A binder for this site has to reconcile two kinds of chemistry. The surface is rich in lysine and arginine, whose charges are comfortable in water, yet it also presents tryptophans and other oily side chains. How can one loop suit both?

The target is an archaeal pyridoxamine 5'-phosphate oxidase N-terminal domain-containing protein, and the binder is a nanobody. Every structure and binding outcome here is computed, and none is measured.

Target sequence: MTFANDKLRNFVKEVSRGIVATIESDGQPHISVKNGRLRRDGTLELWNVFGGETVLNIEANPRVCVTFTDFNEVKGYRFKGLGKIEREGERFTKVKENLARANWVLRALIRVHVKEVTLISQKPDEVNKKIF

Starting nanobody: QVQLQESGGGLVQAGESLRLSCAASGGTSRLNFMGWFRQAPGKEREFVASISLRDGKTYAMDFVKGRFTISRDNSKNTLYLQMNSLKPEDTAVYYCAALVLDFPSFEAEDYLYWGQGTQVTVSS

Numbering runs sequentially along each chain and follows no antibody scheme. Each mutation is made in the best nanobody so far, called the current lead.

## Trial 1: L101G

Should L101G be considered a gain-of-binding variant?

Prediction: Yes, it gains binding. Leu101, in the binder's CDR3 loop, rests against target Asn35, Arg37 and Trp47, whereas glycine only grazes Ser16 and Asn35. Binder Pro104 and Phe106 lose some packing, but Val100 gains backbone hydrogen bonds to target Ser16 and Arg37, and Glu107 pairs with target Arg91. Glycine's small size and flexibility may let the backbone settle closer. L101G enters the lead.

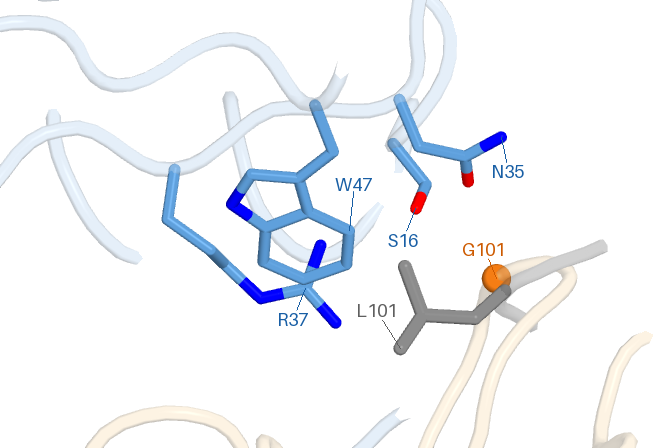
L101G near target Ser16, Asn35, Arg37 and Trp47, with the old side chain gray, the new one orange and target residues blue. Throughout, dashed lines are the polar contacts of just the one model drawn; some don't hold up in repeat predictions, and the text doesn't count them.

## Trial 2: E107R

Does E107R leave the target bound more firmly than the current lead does?

Prediction: No, less firmly. Glu107 in CDR3 forms a salt bridge with target Arg91 and a hydrogen bond with Asn98. Arginine loses both and brings positive charge close to target Lys94, a plausible cost in this pose. The mutation is dropped.

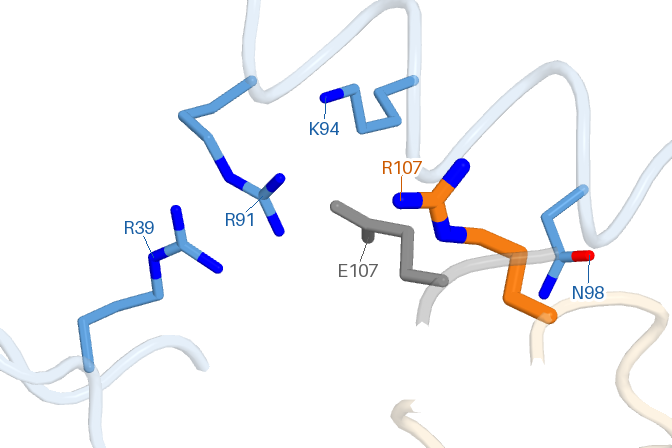
E107R with target Arg39, Arg91, Lys94 and Asn98.

## Trial 3: Y113F

With Y113F, does the binder become less sticky toward the target?

Prediction: Yes, far less sticky. Tyr113 in CDR3 hydrogen-bonds to target Glu14, while phenylalanine makes no lasting contact. The two differ only by a hydroxyl, so that group probably helps anchor this end of the loop. Tyrosine stays.

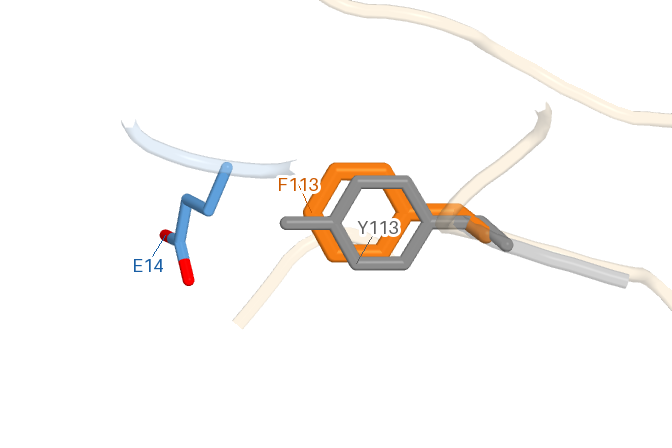
Y113F beside target Glu14.

## Trial 4: F103M

Would F103M tighten or loosen the grip on the target?

Prediction: Loosen it greatly. Phe103 in CDR3 nestles among target Asn35, Trp47, Val49, Leu99 and Trp104. Methionine is also hydrophobic, but loses Val49 and Leu99. A broad, rigid ring seems to fill this pocket better than a flexible chain. Phenylalanine stays.

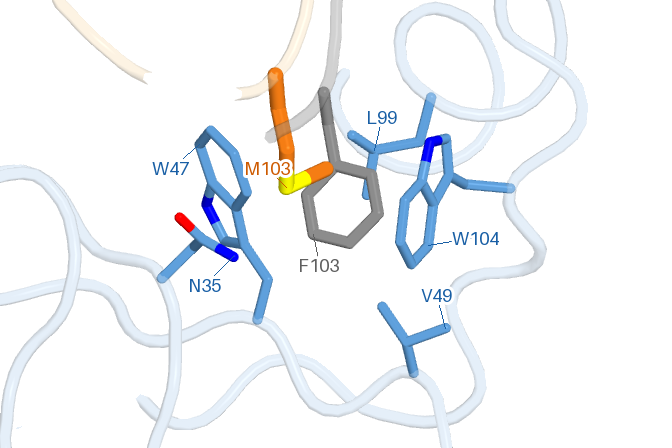
F103M among target Asn35, Trp47, Val49, Leu99 and Trp104.

## Trial 5: Y113R

Is the effect of Y113R on affinity enhancing, neutral or detrimental?

Prediction: Detrimental. Arginine replaces the hydrogen bond to target Glu14 with a salt bridge, while binder Leu112 loses contact with target Lys13. The ion pair may not repay the cost of ordering a long side chain and stripping away its water. The lead is unchanged.

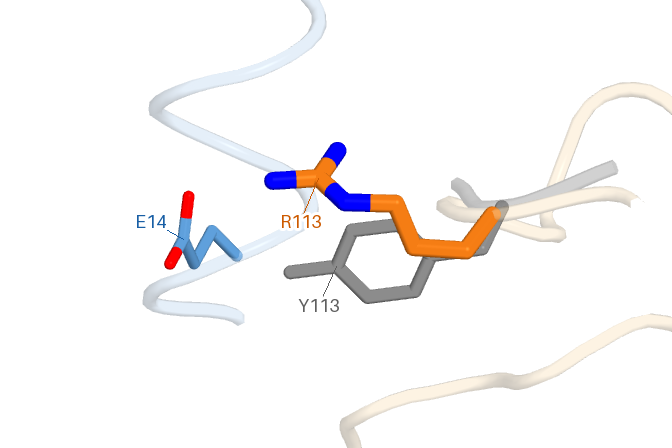
Y113R beside target Glu14.

## Trial 6: R30I

Does R30I count as a gain-of-binding variant?

Prediction: No, it loses binding. Arg30 in CDR1 hydrogen-bonds to the backbone of target Glu14. Isoleucine has no side-chain donor and only brushes that residue. Binder Val100 and Asp110 also lose backbone bonds to the target, so the cost may be shared. Arginine stays.

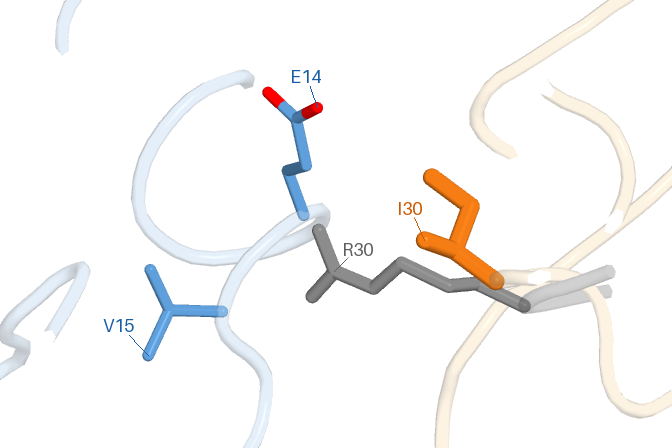
R30I near target Glu14 and Val15.

## Trial 7: L112Y

Is the target held more firmly after L112Y?

Prediction: No, about as firmly. Leu112 in CDR3 lies against target Asn10, Lys13 and Glu14, and tyrosine meets the same residues. Its ring seems to fit without finding a new partner, and packing gained elsewhere comes with lost hydrogen bonds. The mutation is not kept.

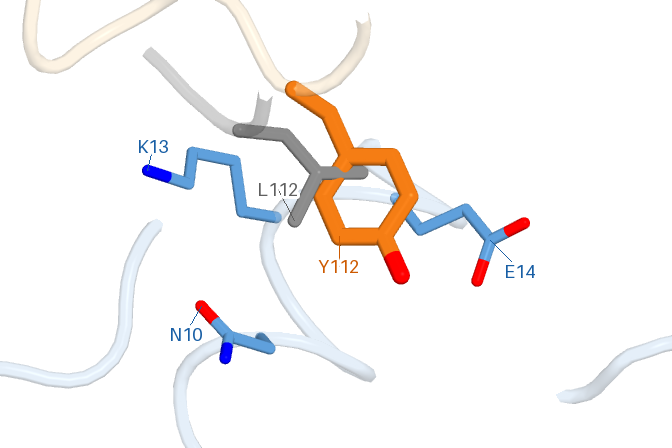
L112Y with target Asn10, Lys13 and Glu14.

## Trial 8: Y111E

Does Y111E make the binder less sticky?

Prediction: Yes, far less sticky. Tyr111 in CDR3 hydrogen-bonds through its backbone to target Lys13. With glutamate, the model cannot place the binder reliably, so there are no new contacts to interpret. Any residue could offer that backbone bond in principle, which suggests the ring has another job, perhaps supporting the loop's shape. The lead stands.

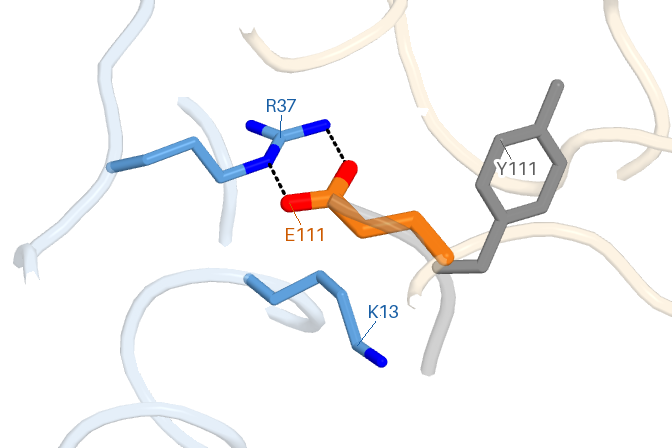
Y111E with target Lys13 and Arg37.

## Trial 9: L112I

Would L112I tighten or loosen the grip?

Prediction: Neither, likely. Isoleucine keeps leucine's contacts with target Asn10, Lys13 and Glu14, as one might expect of an isomer. Binder Arg30 and Val100 lose hydrogen bonds without an evident penalty. The mutation is set aside.

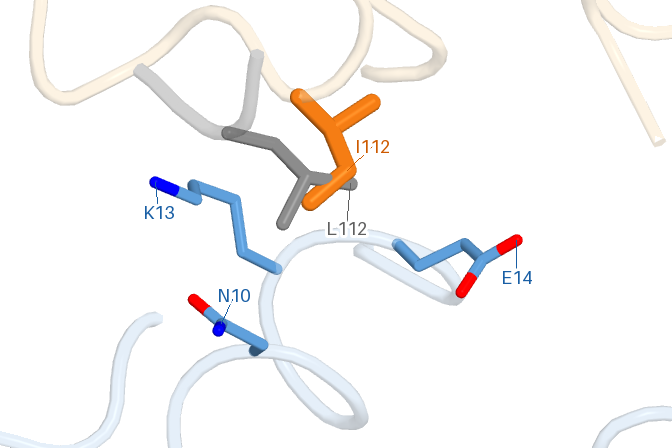
L112I with target Asn10, Lys13 and Glu14.

## Trial 10: F103V

How should F103V be classed: enhancing, neutral or detrimental?

Prediction: Strongly detrimental. Valine reaches only target Trp47 and Trp104, and binder Asp102 loses its backbone bond to target Asn35. As with methionine, being oily appears insufficient when the pocket is left partly empty. Phe103 remains.

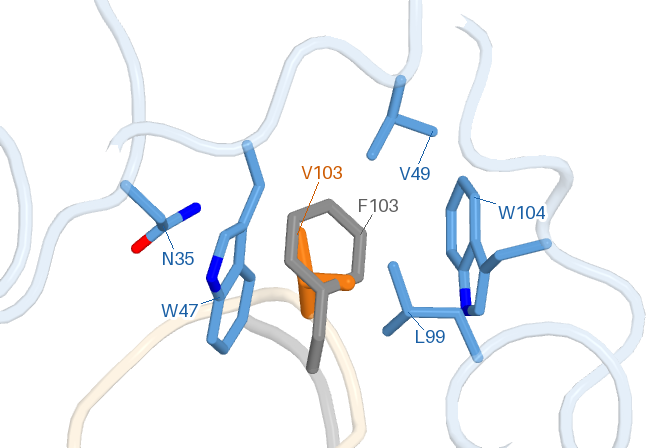
F103V among target Asn35, Trp47, Val49, Leu99 and Trp104.

## Trial 11: V100A

Should V100A be considered a gain-of-binding variant?

Prediction: No, binding is roughly neutral. Val100 in CDR3 makes backbone bonds to target Ser16 and Arg37, whereas alanine only skims Lys13, Glu14 and Ser16. New contacts may compensate, including a salt bridge from binder Arg30 to target Asp70 and a backbone bond from binder Pro104 to target Asn98. Valine stays.

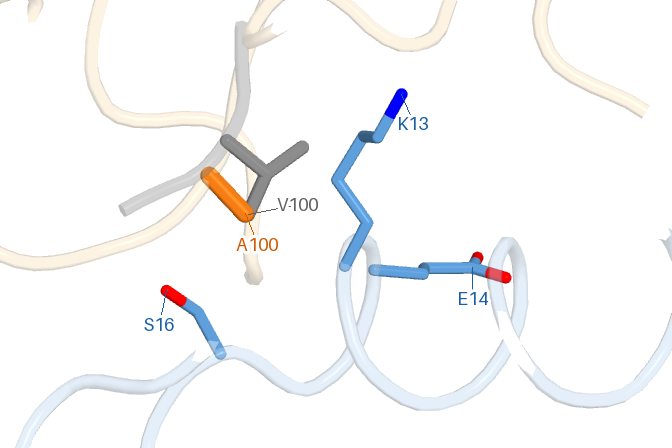
V100A near target Lys13, Glu14 and Ser16.

## Trial 12: L112A

Does L112A hold the target more firmly than the current lead?

Prediction: Yes, more firmly. Alanine gives up target Asn10 but still meets Lys13 and Glu14. Binder Val100 trades its backbone bonds for packing against target Glu14 and Ser16, and Phe103 reaches target Phe50. Less bulk may let the loop seat better, though the mixed contact changes do not settle the cause. L112A joins L101G in the lead.

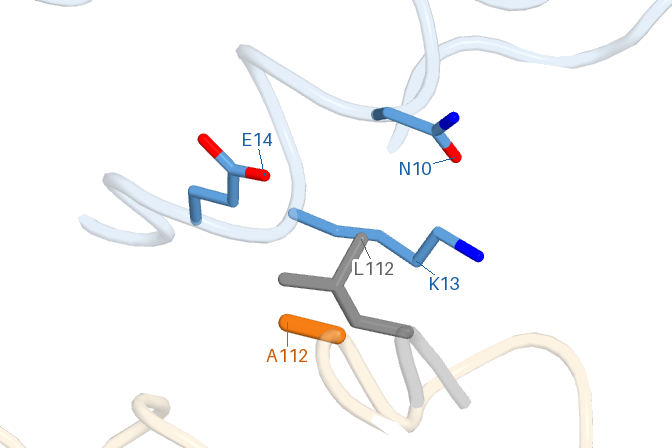
L112A with target Asn10, Lys13 and Glu14.

## Trial 13: Y113R

In the updated lead, does Y113R make the binder less sticky?

Prediction: Yes, less sticky. Tyr113 now simply leans against target Glu14. Arginine keeps that contact and adds a salt bridge, so the contacts alone do not explain the loss. Tyrosine, which may suit this spot by being both rigid and polar, stays.

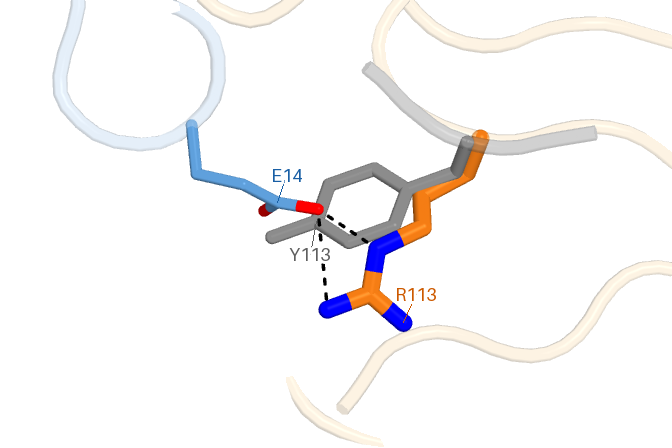
Y113R beside target Glu14.

## Trial 14: E107R

Would E107R tighten or loosen this lead's grip?

Prediction: Neither, likely. Glu107 now pairs with target Lys94. Arginine loses that bridge but lies against Asn98, without the close approach of like charges seen earlier, and binder Asp110 gains a hydrogen bond to the same asparagine. The cost of reversing this charge seems to depend on the surrounding loop. Glutamate stays.

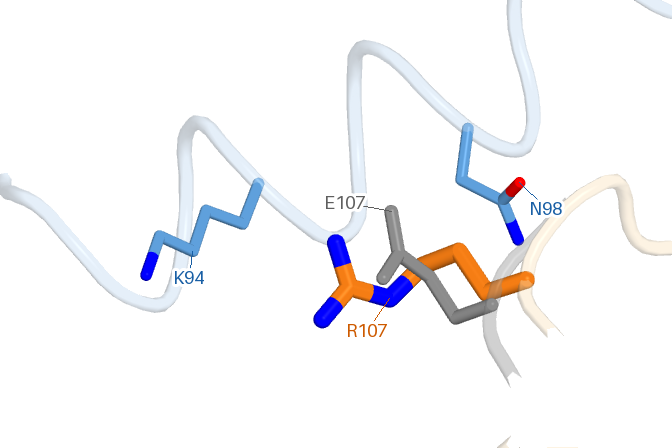
E107R with target Lys94 and Asn98.

## Trial 15: F103R

Is F103R enhancing, neutral or detrimental?

Prediction: Strongly detrimental. Phe103 contacts target Asn35, Trp47, Val49, Phe50, Leu99 and Trp104, while the arginine variant yields no trustworthy bound structure. Burying a charge among mostly nonpolar residues is probably too costly. The mutation is dropped.

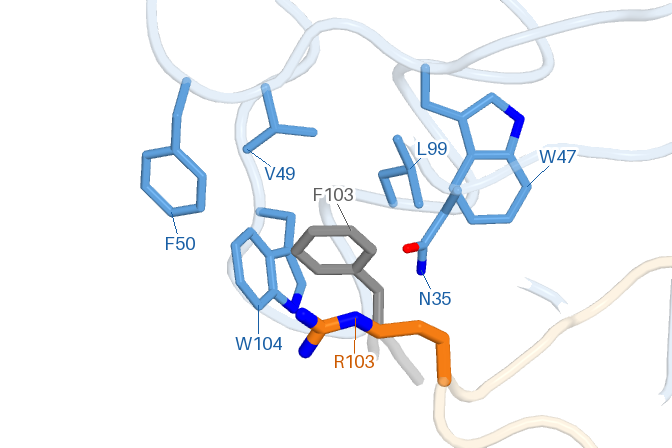
F103R with target Asn35, Trp47, Val49, Phe50, Leu99 and Trp104.

## Trial 16: Y111F

Is Y111F a gain-of-binding variant?

Prediction: Yes, it gains binding. Tyr111 only grazes target Lys13 in this lead, and phenylalanine restores the backbone hydrogen bond. Binder Val100 regains its bonds to target Ser16 and Arg37, although Glu107 and Glu109 each lose a salt bridge. The benefit is probably indirect, with the ring supporting the loop better without its hydroxyl. Y111F is kept.

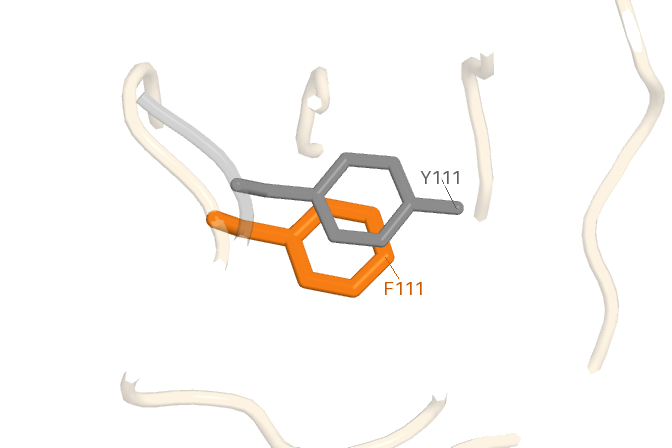
Y111F, with no target residue close enough to be drawn.

## What this target wants

The best design carries L101G+Y111F+L112A. It is predicted to bind far better than the starting nanobody, and its interface is modelled with confidence.

Final nanobody: QVQLQESGGGLVQAGESLRLSCAASGGTSRLNFMGWFRQAPGKEREFVASISLRDGKTYAMDFVKGRFTISRDNSKNTLYLQMNSLKPEDTAVYYCAALVGDFPSFEAEDFAYWGQGTQVTVSS

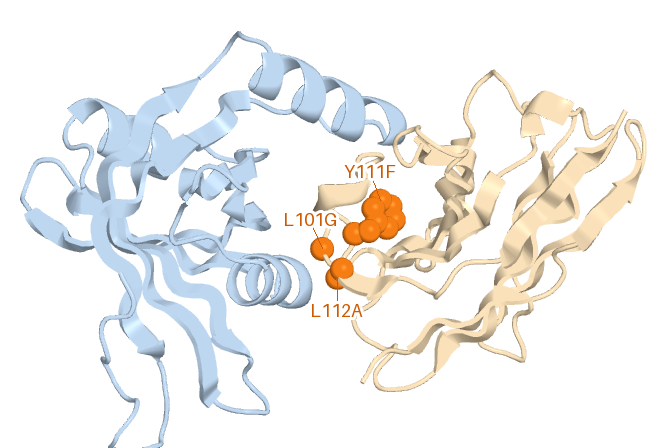
The final complex, with the target pale blue, the binder pale orange and the side chains that differ from the start as orange spheres.

CDR3 carries most of the interface. The predictions favor phenylalanine at binder position 103, filling the pocket lined by target Trp47, Val49, Phe50, Leu99 and Trp104. They also favor tyrosine at 113 beside target Glu14, and an aromatic ring at 111, preferably phenylalanine. Small residues do best at 101 and 112, glycine and alanine respectively, perhaps because they let the loop's backbone lie close to the target.

Acidic side chains meet the target's positive charges in the final model: binder Asp102, Glu107, Glu109 and Asp110 pair with target Arg17, Arg91, Arg40 and Arg39, respectively. Only Glu107 is tested, and its value depends on context.

The predictions argue against smaller or charged residues at 103, glutamate at 111, phenylalanine or arginine at 113, and isoleucine in place of Arg30. On this surface, an added salt bridge or a larger side chain does not by itself improve predicted binding.